# Worked problems: a minibinder against a bacterial adhesin

The target is an adhesin from a Gammaproteobacteria bacterium.

Target sequence: MKLSNKYLVFIQLTALFFISGGSAWAAEAPMICAVTETVACQKGGDCQSGSAADSNMPVLLKINPGKNEIISRKEDGEKKTSTIKQTTNDKAGRFVIYQGVEQGGAWSTVIDKTTGSMTISIAAGENDAVIIFGSCSASLLK

Starting minibinder: DDDDDDDSSSSSSRRRRRRRLFRRIQGFLRDIFGGQPQSPETERQLEQLAEVMEKANRTGNPADYRIFQRQAQSPEVQRLFAD

Folding the sequences together gives this model.
Amino acid sequence: MKLSNKYLVFIQLTALFFISGGSAWAAEAPMICAVTETVACQKGGDCQSGSAADSNMPVLLKINPGKNEIISRKEDGEKKTSTIKQTTNDKAGRFVIYQGVEQGGAWSTVIDKTTGSMTISIAAGENDAVIIFGSCSASLLK
Amino acid sequence: DDDDDDDSSSSSSRRRRRRRLFRRIQGFLRDIFGGQPQSPETERQLEQLAEVMEKANRTGNPADYRIFQRQAQSPEVQRLFAD
């Protein structure tokens, strides 16, 4: 009837292991990012602002740095995955930058880790440019 | 439709240009980041979640983060992170 002592030791060892590794997991944890504004520009014209809905942009994105992916859901529920080709952290460690390419366009995502602010800039080969503003949080994702 | 007459009106021309620009970027952004289901109810809920997240990030208040966390535990958000 005293197997509970063995379980208590196992539980304590597990808790110590998780405590000592918690910060490393937060650094690699996926983020949920929300889009709040889009700004579309075309060569020779003024820029126009809109919502995520105006641009048919997903309101939510998942960024999984451990897999080098940015993930959203399409209108039919299928997953859309965009590959992160480059990750850069600034010297102070405040900003992280993810960059990629997709079918004639290049995108850059800058996240301010202290405020959660996100800015995505996109340059496309047909003289279009898009800026996307939003926010990210890692506290939801495990 | 006869858009030539509308092109002489600056207000009408700007609205038509805006619609064309957003239509072009809709397809382009869908190809890069994909779209989401767009029921008005779901869209409203996700926009509210975005506002709560921005507030929590701005204030840094643990109570605001708990509100965000509770709202983000909806099945729709959790399915986004499945797989």

The structures and outcomes below are all computed, and no experiment has yet checked any of them.

## 1. Leu29Ile

The parent sequence is, for now, the starting design. Its Leu29, on helix 1, packs against the target's Met57. Explain how the mutation Leu29Ile changes binding to the target.

Prediction: It boosts binding, by a plain margin, so Ile29 joins the parent sequence. Ile29 still packs against target Met57. Nearby, the binder's Phe28 gains contact with target Asp128 and Val130, and its Ile32 with target Ile122. The swap keeps a greasy side chain of the same size but changes its shape, so the benefit may come from this resettling of the neighbors.

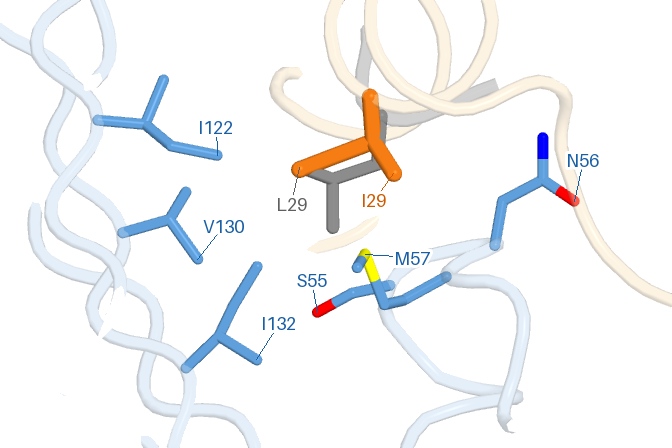
Close-up of Leu29Ile, with the old side chain in gray, the new one in orange and target residues, including Met57, Ile122 and Val130, in blue. Throughout, dashed lines are the polar contacts of just the one model drawn; the text counts only contacts that most of the models share.

## 2. Phe33Arg + Glu76Arg

Phe33, near the end of helix 1, sits among the target's Met57, Pro58, Leu61, Ile70, Trp107 and Ile120, and its backbone hydrogen-bonds to Ser72. Glu76, on helix 4, has no steady target contact. What does Phe33Arg + Glu76Arg do to affinity for the target?

Prediction: Lowers it, by a large margin; the parent sequence stays as it was. Neither arginine is placed reliably enough for its contacts to be read. A likely reason is that a charged side chain suits the greasy surroundings of Phe33 badly, though the two mutations were not tried apart.

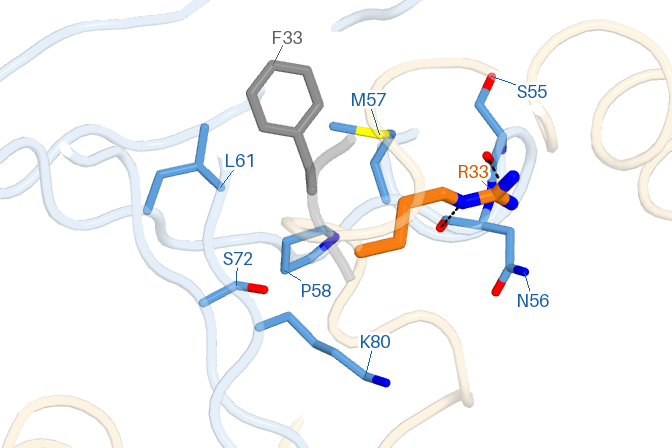
Close-up of Phe33Arg, with target residues including Met57, Pro58, Leu61 and Ser72.

## 3. Leu21Ile + Ile25Tyr

Both positions are on helix 1. Leu21 packs against target Ala40 and Gln48, and Ile25 against target Ala40, Ser55 and Val130. Hypothetically, would Leu21Ile + Ile25Tyr make this binder worse at binding the target, or better?

Prediction: Worse, so neither mutation is kept. Ile21 touches the same two residues as before. Tyr25 leaves Ser55 but gains Asp128, with hydrogen bonds to that side chain and to the backbone of Cys41 and Gln42. The contacts therefore don't explain the loss. Tyrosine's extra bulk may carry a cost they don't show, but the pair can't be separated here.

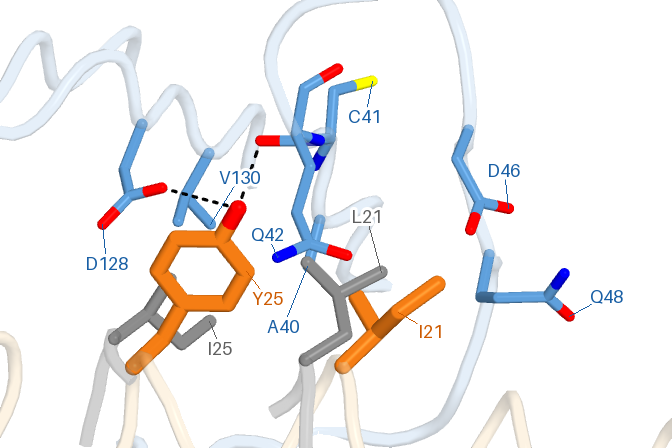
Close-up of Leu21Ile and Ile25Tyr, with target residues including Ala40, Gln42, Gln48, Asp128 and Val130.

## 4. Gln36Val

Gln36 lies in the loop after helix 1. It packs against target Asn56 and Met57, and its backbone hydrogen-bonds to Asn56. Can you tell me whether binding gets worse or better with the Gln36Val variant?

Prediction: Most likely neither, and the parent sequence is unchanged. Val36 gives up those contacts and packs against target Lys74 instead, while the binder's Pro37 picks up Asn56. One set of modest contacts seems to stand in for another.

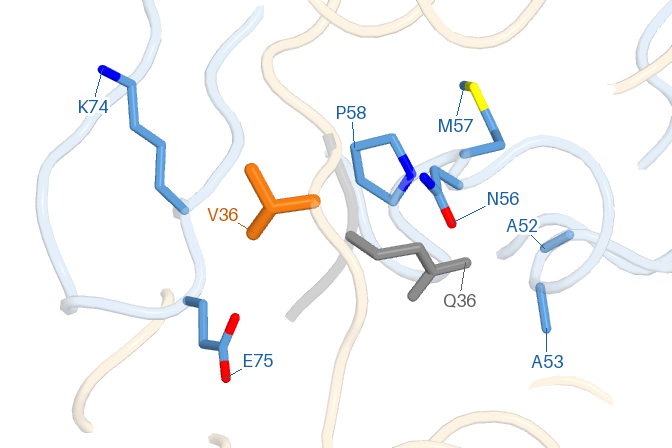
Close-up of Gln36Val, with target residues including Asn56, Met57 and Lys74.

## 5. Phe28Ala + Asp31Asn

Phe28, on helix 1, packs against target Ile122, Ala124, Asp128 and Val130. One turn along, Asp31 hydrogen-bonds to target Lys80 through its backbone. Weaker or stronger: the binder with Phe28Ala + Asp31Asn?

Prediction: Stronger, by a plain margin, and both mutations join the parent sequence. Ala28 has only faint contact with Ile122 and Ala124, while Asn31 keeps the backbone bond to Lys80. Elsewhere, the binder's Ile25 reaches Asp128 and its Phe33 reaches Ile122. Removing a bulky ring may let these neighbors settle closer, but the gain belongs to the pair, not to either mutation alone.

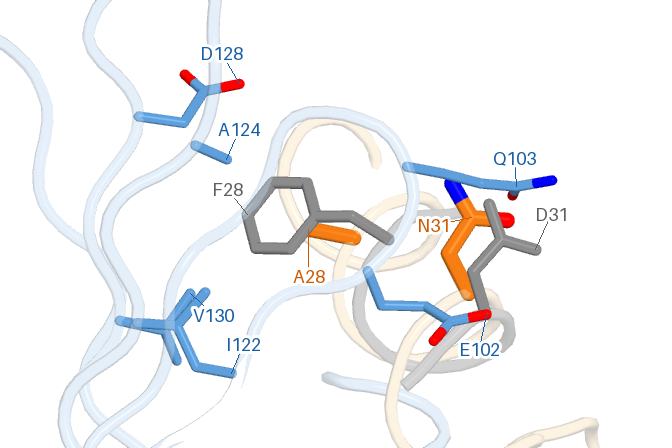
Close-up of Phe28Ala and Asp31Asn, with target residues including Gln103, Ile122, Ala124 and Asp128.

## 6. Phe68Asp

Phe68, on helix 3, packs against the target's Leu140. With Phe68Asp in place, would the binder hold onto the target more firmly?

Prediction: No, less firmly, and Phe68 stays. Asp68 has no steady contact with the target, and the binder's Met53 also loses Ser135. A small, charged side chain is probably a poor partner for greasy Leu140.

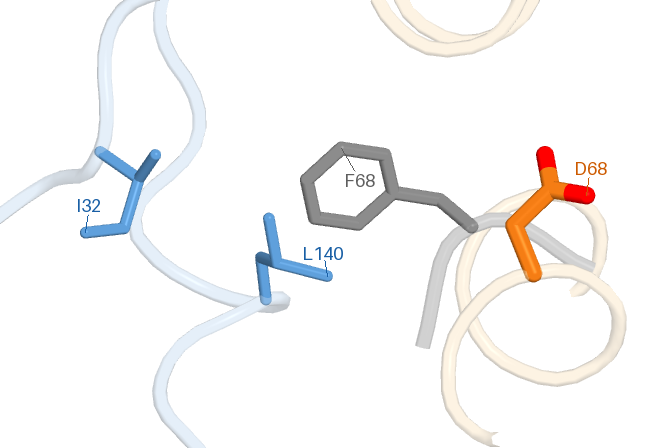
Close-up of Phe68Asp, with target residues Ile32 and Leu140.

## 7. Leu80Ala

Leu80, on helix 4, packs against target Arg73, and its backbone hydrogen-bonds to the same residue. Explain briefly how Leu80Ala changes binding.

Prediction: It erodes predicted binding severely, so Leu80 stays. Ala80 keeps the backbone bond to Arg73, but its side chain no longer packs there. Since the bond survives, the missing bulk of leucine is the likelier cause.

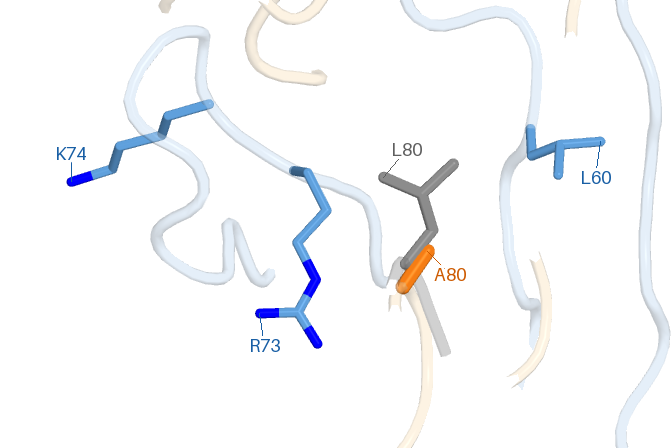
Close-up of Leu80Ala, with target residues Leu60, Arg73 and Lys74.

## 8. Met53Arg

Met53, on helix 2, packs against target Ile32, Cys33, Ala34, Ser135 and Cys136. What does Met53Arg do to affinity for the target?

Prediction: Lowers it, and Met53 stays. Arg53 forms new hydrogen bonds, to the side chain of Ser137 and to the backbone of Thr115 and Cys136, yet it loses Ile32, Cys33 and Ala34. The polar gains apparently don't repay moving a charge into a largely greasy spot.

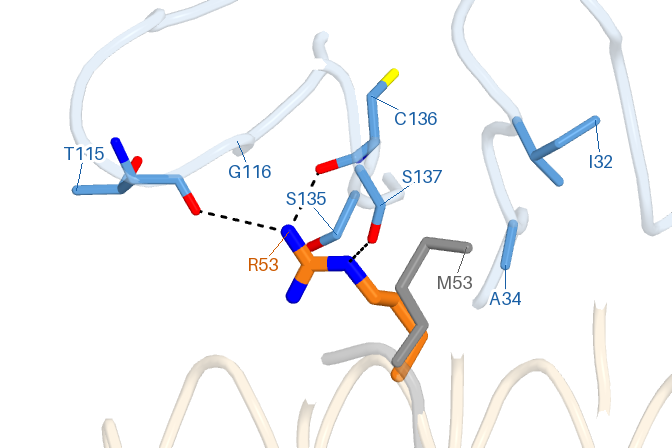
Close-up of Met53Arg, with target residues including Ile32, Ala34, Thr115, Cys136 and Ser137.

## 9. Phe68Asn

Back to Phe68 on helix 3 and its contact with target Leu140. Hypothetically, would Phe68Asn leave the binder worse at binding the target, or better?

Prediction: Worse, and Phe68 stays again. Unlike aspartate, Asn68 still touches Leu140. Asparagine has no charge, so charge alone can't account for the losses at this position; the smaller, polar side chain is probably a weaker match for leucine than the ring.

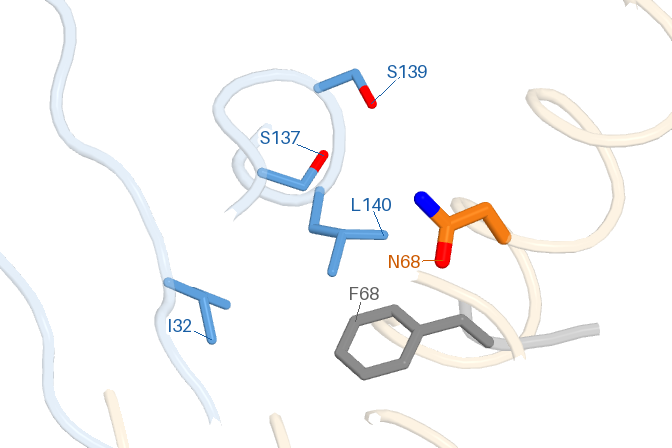
Close-up of Phe68Asn, with target residues Ile32, Ser137, Ser139 and Leu140.

## 10. Glu47Pro

Glu47, on helix 2, only grazes the target's Ser51 and Ala53. Does binding get worse or better with the Glu47Pro variant?

Prediction: Worse, most likely, and Glu47 stays. Pro47 has no steady target contact, but so faint a contact was little to lose. Proline fits poorly inside a helix, so the harm may come through the binder's own shape.

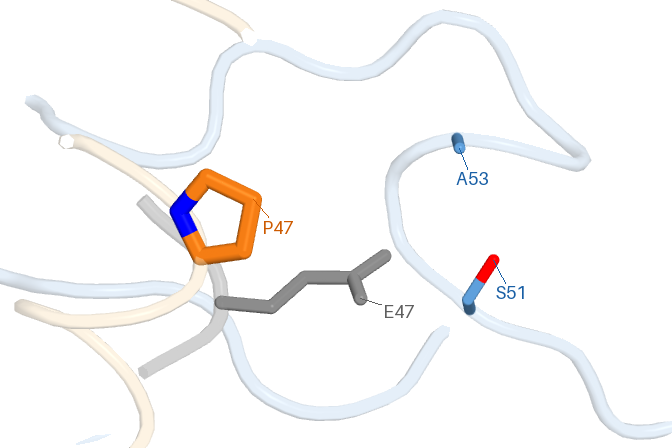
Close-up of Glu47Pro, with target residues Ser51 and Ala53.

## 11. Phe33Met

Phe33 now packs against target Met57, Pro58, Leu61, Ile70, Ile120 and Ile122, with its backbone bonded to Ser72. Weaker or stronger: the binder with Phe33Met?

Prediction: Weaker, by a large margin, and Phe33 stays. Met33 keeps the backbone bond, Met57 and Ile120, and touches Trp107, but loses Pro58, Leu61, Ile70 and Ile122. Methionine is greasy too, so greasiness alone seems not to be enough; the broad aromatic ring probably fills this pocket better.

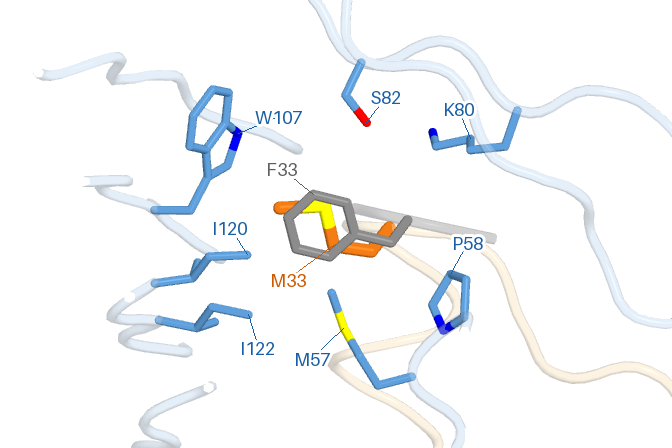
Close-up of Phe33Met, with target residues including Met57, Pro58, Trp107, Ile120 and Ile122.

## 12. Ala28Gln

Ala28, which arrived in step 5, has only faint contact with target Ile122 and Ala124. Had the binder carried Ala28Gln, would it have held on more firmly?

Prediction: No, about as firmly as before, and Ala28 stays. Gln28 packs against Ala124, while the binder's Ile25 loses Asp128 and its Gln26 loses a hydrogen bond to Asn56. The longer side chain's own contact may simply be offset by these losses.

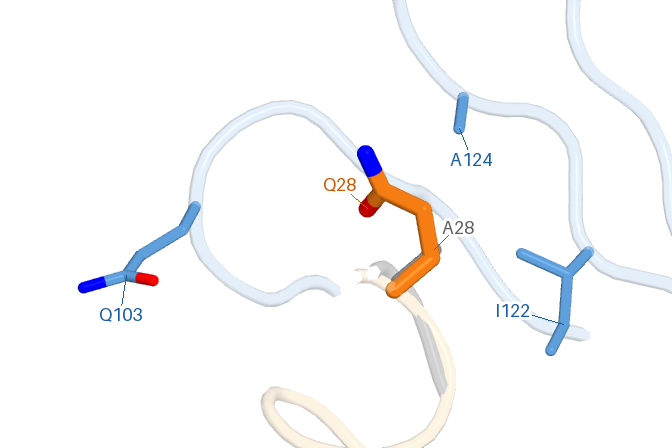
Close-up of Ala28Gln, with target residues Gln103, Ile122 and Ala124.

## 13. Phe81Leu

Phe81, near the end of helix 4, packs against target Ile32, Leu60 and Lys62. Explain how Phe81Leu changes binding.

Prediction: It boosts binding, by a plain margin, and Leu81 joins the parent sequence. Leu81 still packs against Ile32 and Leu60, and its backbone now hydrogen-bonds to Lys62. Farther away, the binder's Arg17 forms a salt bridge with target Asp46. A smaller greasy side chain may let the backbone sit closer here.

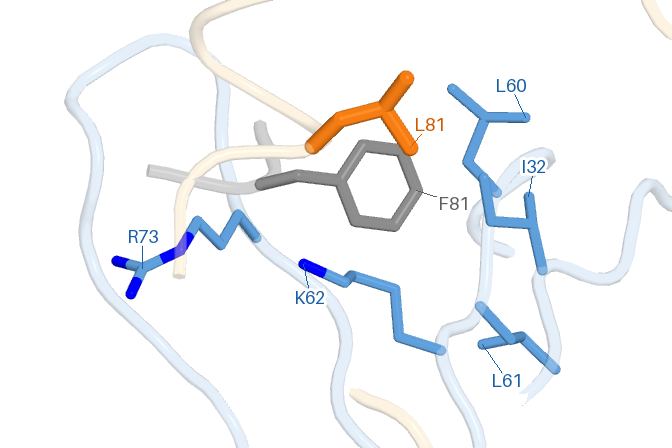
Close-up of Phe81Leu, with target residues including Ile32, Leu60 and Lys62.

## 14. Leu21Met

Leu21, on helix 1, packs against target Ala40 and Gln48. What does Leu21Met do to affinity for the target?

Prediction: Leaves it unchanged, and Leu21 stays. Met21 keeps Gln48, gives up Ala40 and reaches Cys41, Gln42, Asp46 and Cys47. More neighbors bring no predicted gain, perhaps because one greasy side chain is merely replacing another.

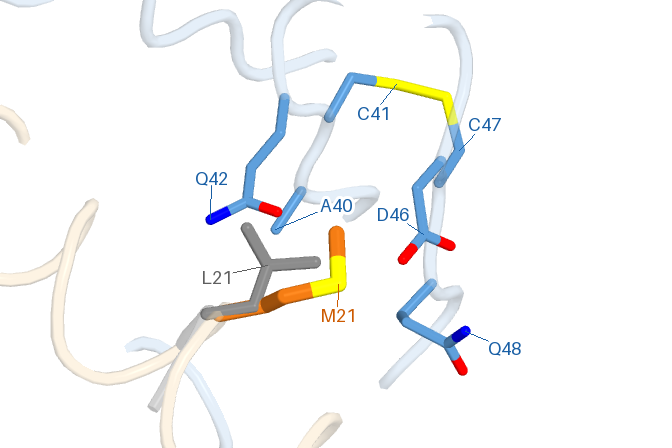
Close-up of Leu21Met, with target residues including Ala40, Cys41, Asp46 and Gln48.

## 15. Glu43Gln

Glu43, on helix 2, packs against the target's Ala53. Hypothetically, would Glu43Gln make the binder better or worse at binding?

Prediction: Neither better nor worse, and Glu43 stays. Gln43 packs against Ala53 just as before. Alanine is uncharged, so losing the glutamate's charge probably matters little at this contact.

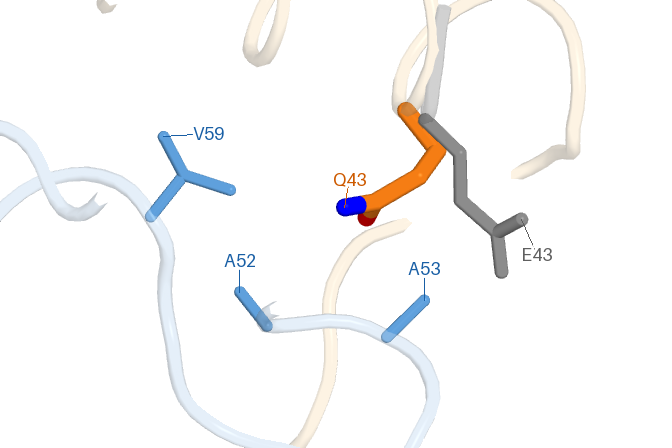
Close-up of Glu43Gln, with target residues Ala52, Ala53 and Val59.

## 16. Gln38Val + Ala82Pro

Gln38, in the loop after helix 1, packs against target Glu75. Ala82, in the tail after helix 4, packs against target Arg73 and hydrogen-bonds to it through its backbone. Does binding get worse or better with Gln38Val + Ala82Pro?

Prediction: Worse, most likely, and by a large margin; neither mutation is kept. Val38 has no steady target contact. Pro82 packs against Lys62, Ile71 and Ser72 but loses the backbone bond to Arg73. Proline's restricted backbone may disturb the tail, though this pair alone can't show which mutation does the damage.

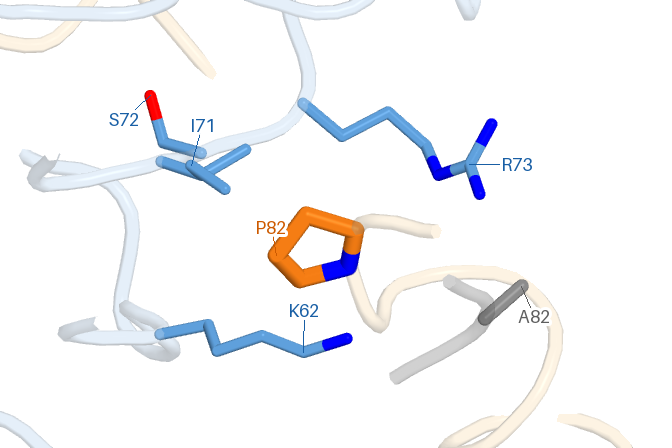
Close-up of Ala82Pro, the old binder laid onto the new pose, with target residues Lys62, Ile71, Ser72 and Arg73.

## 17. Gln73Ala + Ala82Pro

Ala82 makes the same contacts with target Arg73 as in step 16, and Gln73, on helix 3, has no steady target contact. Weaker or stronger: the binder with Gln73Ala + Ala82Pro?

Prediction: Weaker, again by a large margin, and the parent sequence stands. Ala73 also touches nothing steadily. Pro82 packs against Leu61, Lys62, Ile71 and Ser72, once more without the bond to Arg73. As the mutation common to both failing pairs, Ala82Pro is the likelier culprit, but it was never tried alone.

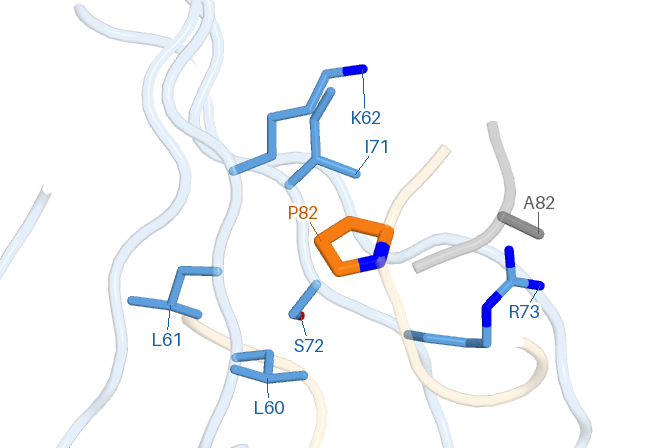
Close-up of Ala82Pro, the old binder laid onto the new pose, with target residues including Leu61, Lys62, Ile71 and Arg73.

## The best design

The overall best is the parent sequence as it stood after step 13, carrying Phe28Ala + Leu29Ile + Asp31Asn + Phe81Leu. It is predicted to bind far better than the starting design.

Best design: DDDDDDDSSSSSSRRRRRRRLFRRIQGAIRNIFGGQPQSPETERQLEQLAEVMEKANRTGNPADYRIFQRQAQSPEVQRLLAD

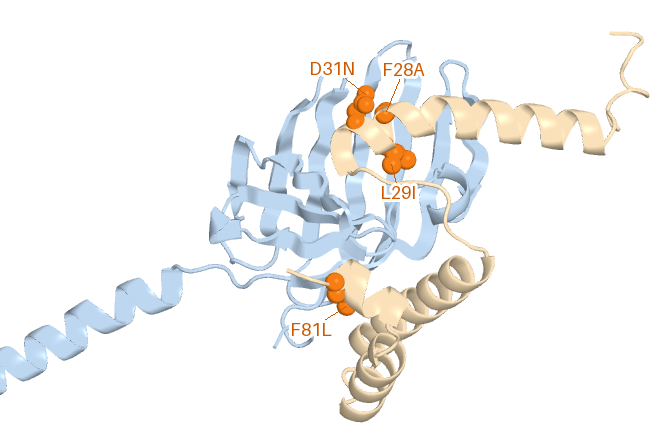
The whole final complex, with the target in pale blue, the binder in pale orange and the side chains that differ from the start as orange spheres.

## What this target wants from a binder

The predictions favor a greasy core with specific shapes. Position 33 matters most clearly: it wants phenylalanine among the target's Met57, Pro58, Ile70 and Ile120, and even methionine costs a great deal. Position 80 needs the bulk of leucine beside Arg73. Position 53 favors methionine over arginine near Ile32 and Ala34, and position 68 favors phenylalanine against Leu140 over small polar or charged side chains.

Bigger is not always better. Leucine beats phenylalanine at position 81, and isoleucine beats leucine at 29. Alanine at 28 came in with Asp31Asn, so its own share is uncertain, but glutamine there adds nothing. Position 21 accepts leucine or methionine. Isoleucine at 25 looks worth keeping, though tyrosine was tried only alongside Leu21Ile. Positions 36 and 43 tolerate the changes tried.

The predictions advise against proline at 47 and, with less certainty, at 82, where the backbone bonds to Arg73. The modelled complex also pairs the binder's Arg17, Arg18 and Arg24 with the target's Asp46, Asp54 and Asp128. Those arginines were never varied, so their worth is untested even by computation, but opposite charges make them sensible to keep.